Interviewer: A leucine lies on a strand in the middle of this site, with mostly polar residues around it. The protein is a PRC-barrel domain-containing protein from a Thermoplasmata archaeon, possibly just one domain of it.

The target sequence is: MPAFKMEDLRNKPVFDNNGVHVGEIILTQQDKKTKLVRIAQLQIDPNLKIKYPNINRSVISLDLNIVSVDPTTKKVSLVKTVEELSSFWK

The starting minibinder is: MELSPEEEERRERIERKMREVMILAEALRNMIREEEGDLEDIKEDFREKLEERGVDPEVIEAVLRRVQAEVDAAS

Computed backbone of the complex, before any changes:
């Protein structure tokens, strides 16, 4: 199970594996015991929906298993590309 | 119908704020529908987000009630 704290993800912009801006994390919930994020809601960048018209959702539950946070830059990235993910965002 | 530049800017600010509220409401619906974790903590994060944007607490509570009712009716 991935282990992210609120400050790692809350309000952060998110980029795909190619560095494409995907959106912003707008709502999160942490587990009170562990203080680790359980749920994160990603608002998809409207410009992304123009380029990938099969994306119909504006807000999705972010799969934390595909998320990485760079320990130096703190950049939040996905280990997959928008092309690989777009069908799950219908 | 004619709006002054000042009235048009005010209208645009109101519309932008409303879109932000609706997007956060959709995020809240997703989290409640999943029924995972402590719903009161999820609602509190939602409140904090809207308070940061200057939304009236009475409006925040009305949105919370409506979203919960919508999710309850869909189940």
């Amino acid at each position: 199970m991935p282990a992210f704290k609120m400050e790692d993800l809350r309000n952060k912009p998110v980029f795909d594996n190619n560095g494409v801006h995907v959106g912003e994390i707008i709502l999160t919930q942490q587990d009170k015991k562990t203080k680790l994020v359980r749920i994160a809601q990603l608002q998809i960048d409207p410009n992304l929906k123009i380029k990938y018209p099969n994306i119909n959702r504006s807000v999705i539950s972010l799969d934390l298993n595909i998320v990485s946070v760079d320990p130096t830059t703190k950049k939040v990235s996905l280990v997959k590309t928008v092309e690989e993910l777009s069908s799950f965002w219908k | 119908m004619e709006l002054s530049p000042e009235e048009e800017e005010r209208r645009e600010r109101i519309e932008r704020k409303m879109r932000e509220v609706m997007i956060l409401a959709e995020a809240l619906r997703n989290m409640i529908r999943e029924e995972e974790g402590d719903l009161e903590d999820i609602k509190e994060d939602f409140r904090e987000k809207l308070e940061e944007r200057g939304v009236d607490p009475e409006v925040i509570e009305a949105v919370l009630r409506r979203v919960q009712a919508e999710v309850d009716a869909a189940s």

How do they meet?

Designer: Every structure here, and every gain, loss or tie, is computed rather than measured. The binder's first helix lies across target I26, L27, Q41 and V59, while its second reaches R10, N11 and Q29. Each round tests a swap in the binder against the parent, the best design so far.

Interviewer: What does E48D do?

Designer: Predicted binding is unchanged, so the parent stays. E48, on the second helix, forms a salt bridge with target R10, which the shorter aspartate hardly reaches. Binder K49 also loses a hydrogen bond to the target's I26 backbone. Both look dispensable.

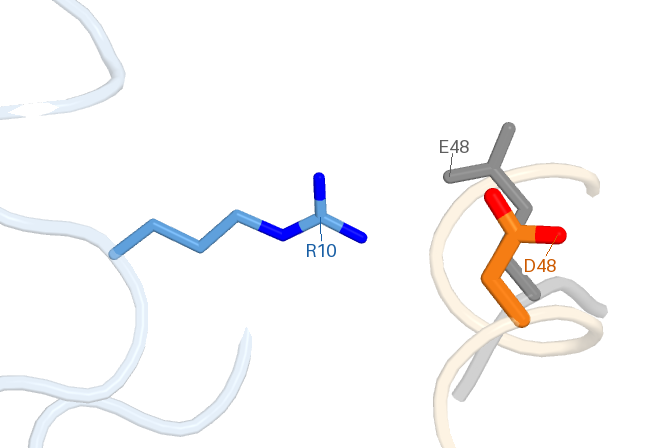
E48D beside target R10, with the old side chain gray, the new one orange and target residues blue. In every panel, a dashed line is a polar contact in that particular model; the text counts only contacts that most of the models share.

Interviewer: And E26N?

Designer: It is expected to hurt. E26, on the first helix, rests against target V59. Asparagine is shorter and uncharged, and either could matter, but the variant has no reliable pose to inspect.

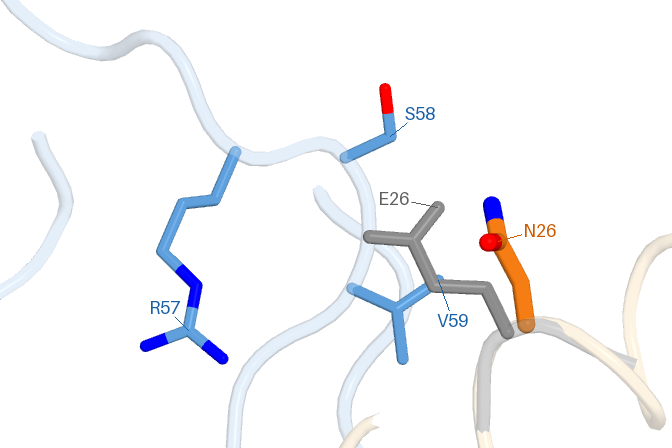
E26N with target R57, S58 and V59.

Interviewer: How about I42V?

Designer: A predicted gain, and it becomes the parent. Both residues pack against target Q29 from the second helix, valine with a carbon less. Binder D41 loses its salt bridge to target K32, and K49 its backbone hydrogen bond, so the contacts don't explain the improvement.

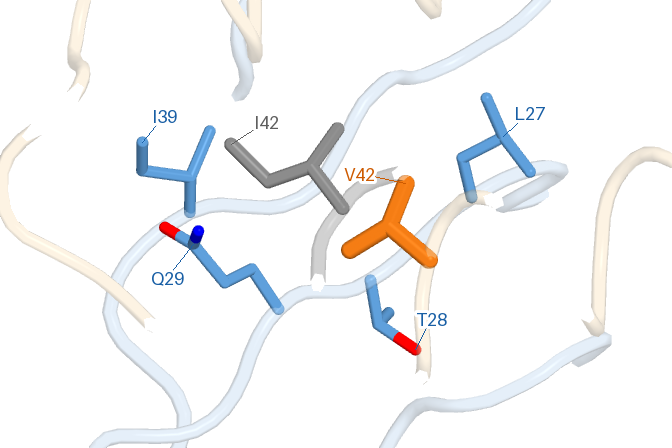
I42V with target L27, T28, Q29 and I39.

Interviewer: What happens with D38P?

Designer: Predicted affinity holds level, and the swap isn't kept. In the loop between the helices, D38 forms a salt bridge with target K32. Proline gives that up but still touches K32, and its backbone hydrogen-bonds to target Q29.

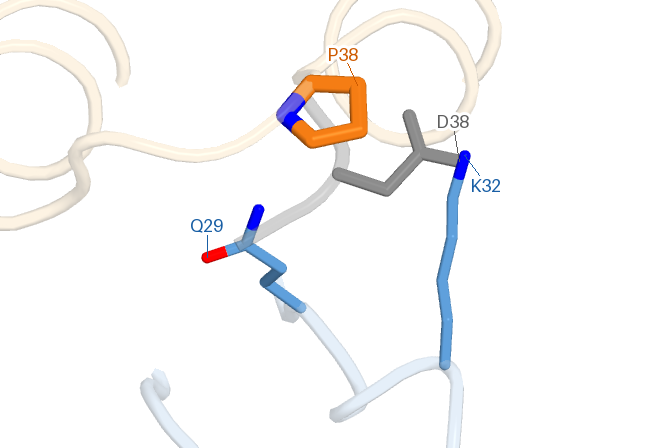
D38P with target Q29 and K32.

Interviewer: What about L28A?

Designer: Predicted binding is reduced. Leucine and alanine alike only graze target L27 from the first helix. Binder V42 loses contact with target Q29, though D41 and D45 gain polar contacts. The leucine may support the binder's own fold.

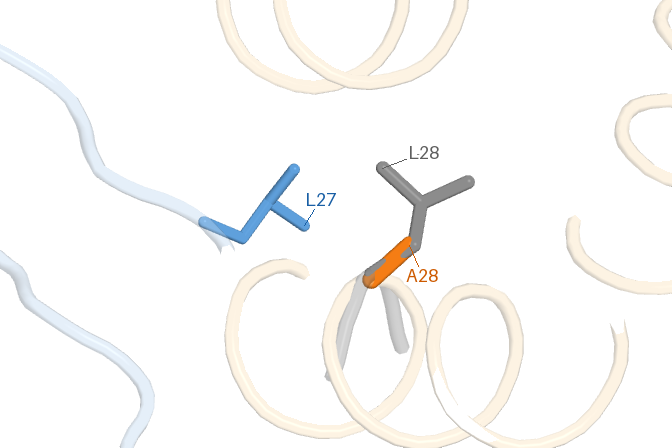
L28A near target L27.

Interviewer: And L28I?

Designer: Also a predicted loss, with no dependable pose. Isoleucine matches leucine in size but branches nearer the backbone, so this position probably needs leucine's shape as well as its bulk.

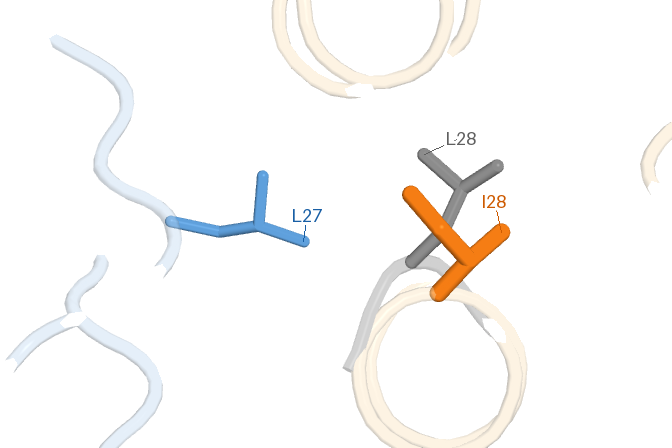
L28I near target L27.

Interviewer: How does A27H fare?

Designer: It is predicted to bind far more weakly. Binder A27, on the first helix, nestles against target I26, L27 and Q41. The variant's pose is uncertain, but a histidine ring probably cannot fit where a methyl group sits.

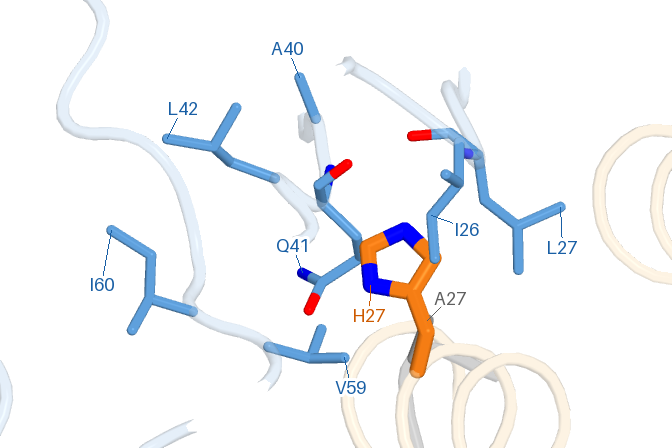
A27H laid onto the parent's pose, near target I26, L27, Q41 and V59.

Interviewer: And A27P?

Designer: A large predicted loss, again without a trustworthy pose. Proline is compact, but it lacks the backbone hydrogen a helix needs and may distort it right against the target.

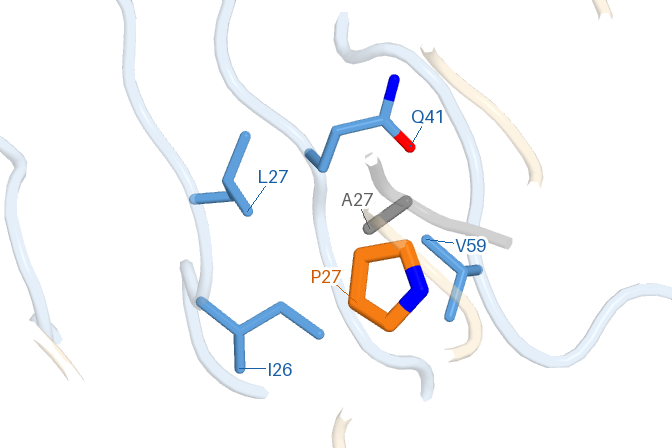
A27P with target I26, L27, Q41 and V59.

Interviewer: What does D38Q do?

Designer: Predicted affinity decreases. Like proline, glutamine trades the salt bridge to target K32 for a backbone hydrogen bond to Q29, and still touches K32. Proline paid no penalty for that trade, so the lost bridge alone can't explain this.

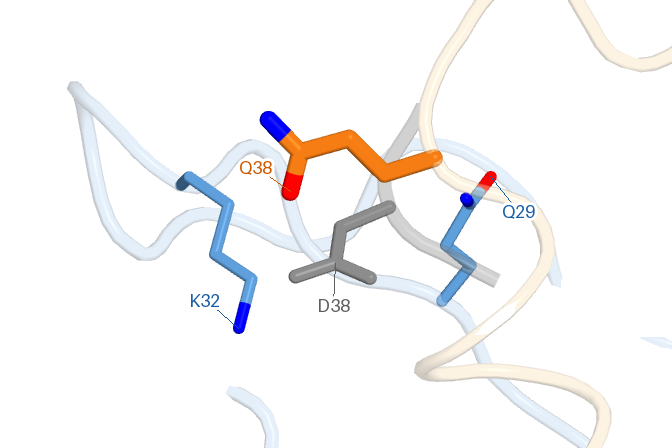
D38Q with target Q29 and K32.

Interviewer: What about E34L?

Designer: It is expected to help, and joins I42V in the parent. At the end of the first helix, the parent's glutamate only brushes target R38 and I39. Leucine packs against I39, and that hydrophobic pairing plausibly outweighs a new close approach between positively charged binder K49 and target R10.

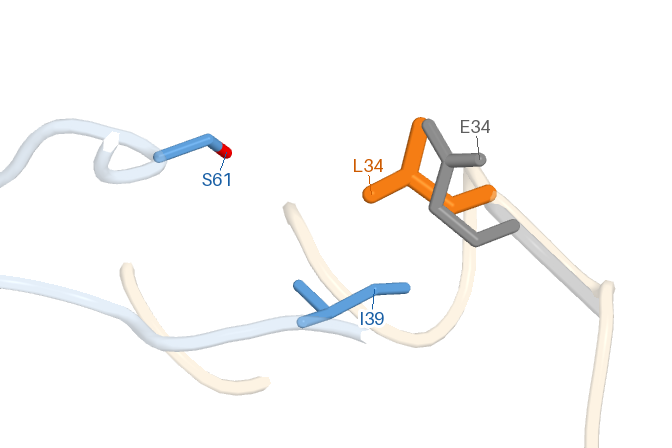
E34L with target I39 and S61.

Interviewer: And I23K?

Designer: Predicted binding is sharply reduced. I23, on the first helix, packs against target Q43 and V59. Lysine touches both and reaches S58 too, but it probably makes a poor substitute because it puts a flexible, charged chain where a hydrophobic one sat.

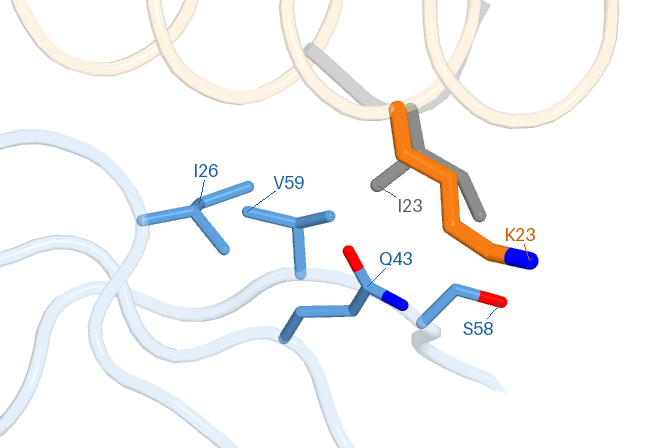
I23K with target I26, Q43, S58 and V59.

Interviewer: How does N30Q come out?

Designer: As a predicted loss. N30, on the first helix, packs against target Q41 and hydrogen-bonds to it. Glutamine only skims Q41, R57 and S61, suggesting that the extra carbon carries the amide out of position.

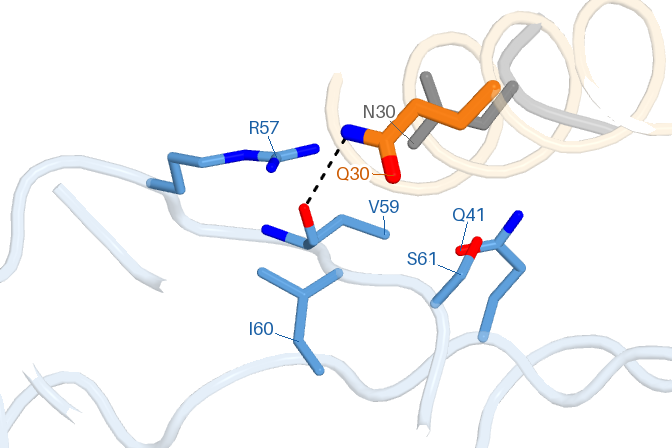
N30Q with target Q41, R57, V59 and S61.

Interviewer: What about M31I?

Designer: Predicted affinity increases, so it is carried forward. From the first helix, methionine lies against target L27, T28, Q29, I39 and Q41. Isoleucine keeps all but T28. Being stiffer, it may give up less freedom on settling there.

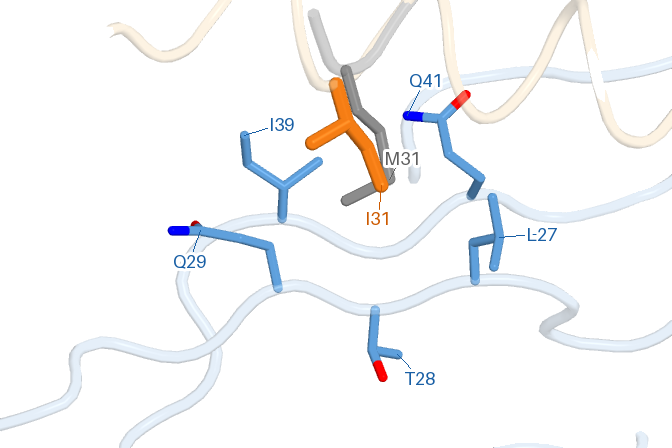
M31I with target L27, T28, Q29, I39 and Q41.

Interviewer: And I31V?

Designer: No real change is predicted, and isoleucine stays. The smaller valine keeps target Q29 and Q41 but loses L27 and I39. Binder E36 takes over from E35 at target Q29 and R38 and also touches I39, which may compensate.

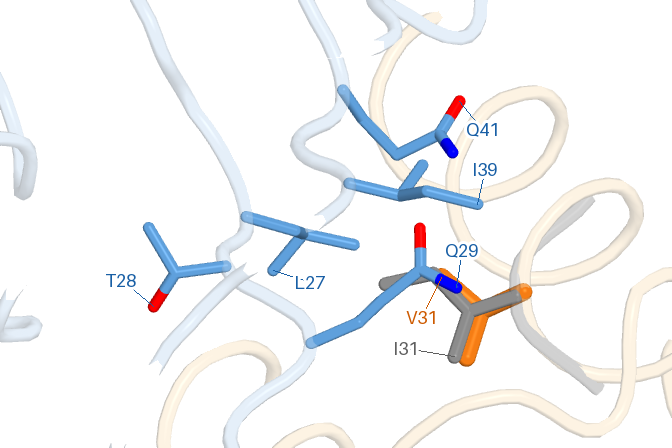
I31V with target L27, T28, Q29, I39 and Q41.

Interviewer: What does F46V do?

Designer: The variant is predicted to bind more tightly and becomes the parent. Neither side chain, on the second helix, does more than graze target L27, but the pose shifts. Binder E26 now hydrogen-bonds to the backbone of target S58 and V59. Meanwhile binder L24 and A27 leave target I26, and I23 leaves V59. Removing the ring may let the helices settle differently.

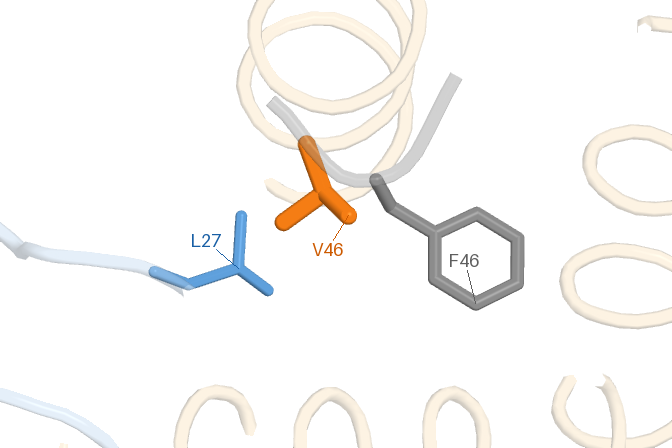
F46V near target L27, with the old binder laid onto the new pose.

Interviewer: How about R53Q?

Designer: Predicted binding is about the same, so arginine remains. From the second helix, R53 hydrogen-bonds to target N11, forms a salt bridge with E24 and lies against I26. Glutamine just packs against target R10. The contacts don't explain why so much can go so cheaply.

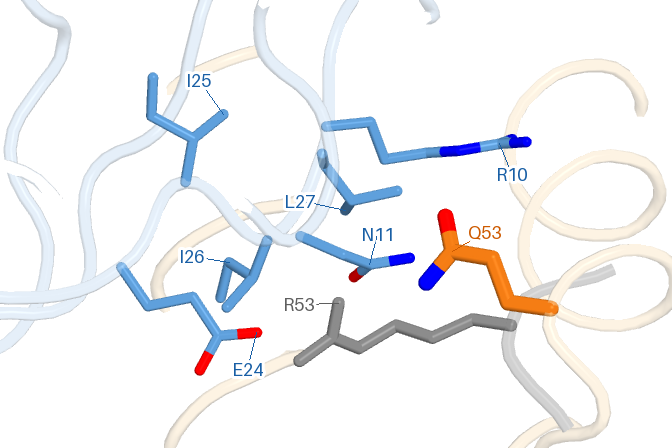
R53Q with target R10, N11, E24 and I26.

Interviewer: And L50A?

Designer: That swap is expected to hurt. L50, on the second helix, covers target L27, whereas alanine makes no lasting contact. The pose shifts and polar contacts reshuffle, with binder E35 losing its salt bridge to target R38. Lost hydrophobic packing is a likely cause.

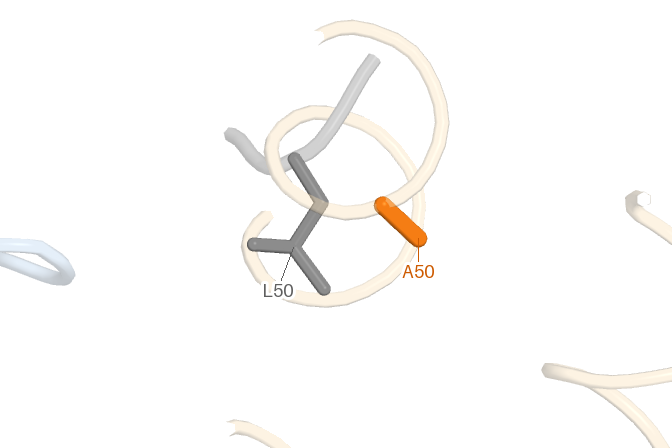
L50A, with the old binder laid onto the new pose and no target residue close enough to draw.

Interviewer: Which design comes out best overall?

Designer: The one carrying M31I+E34L+I42V+F46V. Its predicted binding is greatly improved over the start, and its modelled interface is confident.

Its sequence is: MELSPEEEERRERIERKMREVMILAEALRNIIRLEEGDLEDVKEDVREKLEERGVDPEVIEAVLRRVQAEVDAAS

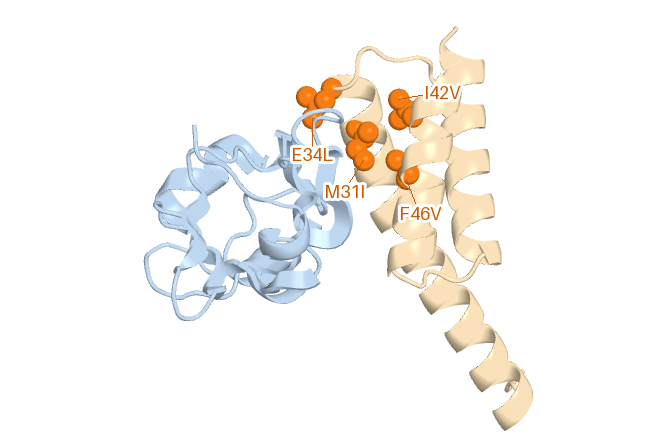
The final complex, with the target pale blue, the binder pale orange and the changed side chains as orange spheres.

Interviewer: So what does this target want?

Designer: The predictions favor hydrophobic side chains on its strands: binder I31 or valine by target Q29 and Q41, L50 on target L27, L34 on I39, and I23 by Q43. Polar partners need the right reach, with binder N30 at target Q41 and E26 at the backbone of S58 and V59. Binder E35, K49 and R53 add polar contacts, though the salt bridges from positions 38, 48 and 53 can each be given up at little predicted cost.

Within the binder, the predictions favor valine at 42 and 46, leucine at 28 and alanine at 27, although 27 was varied only before the pose shifted. They argue most strongly against histidine or proline at 27 and lysine at 23, and also against asparagine at 26, glutamine at 30 or 38, and alanine at 50.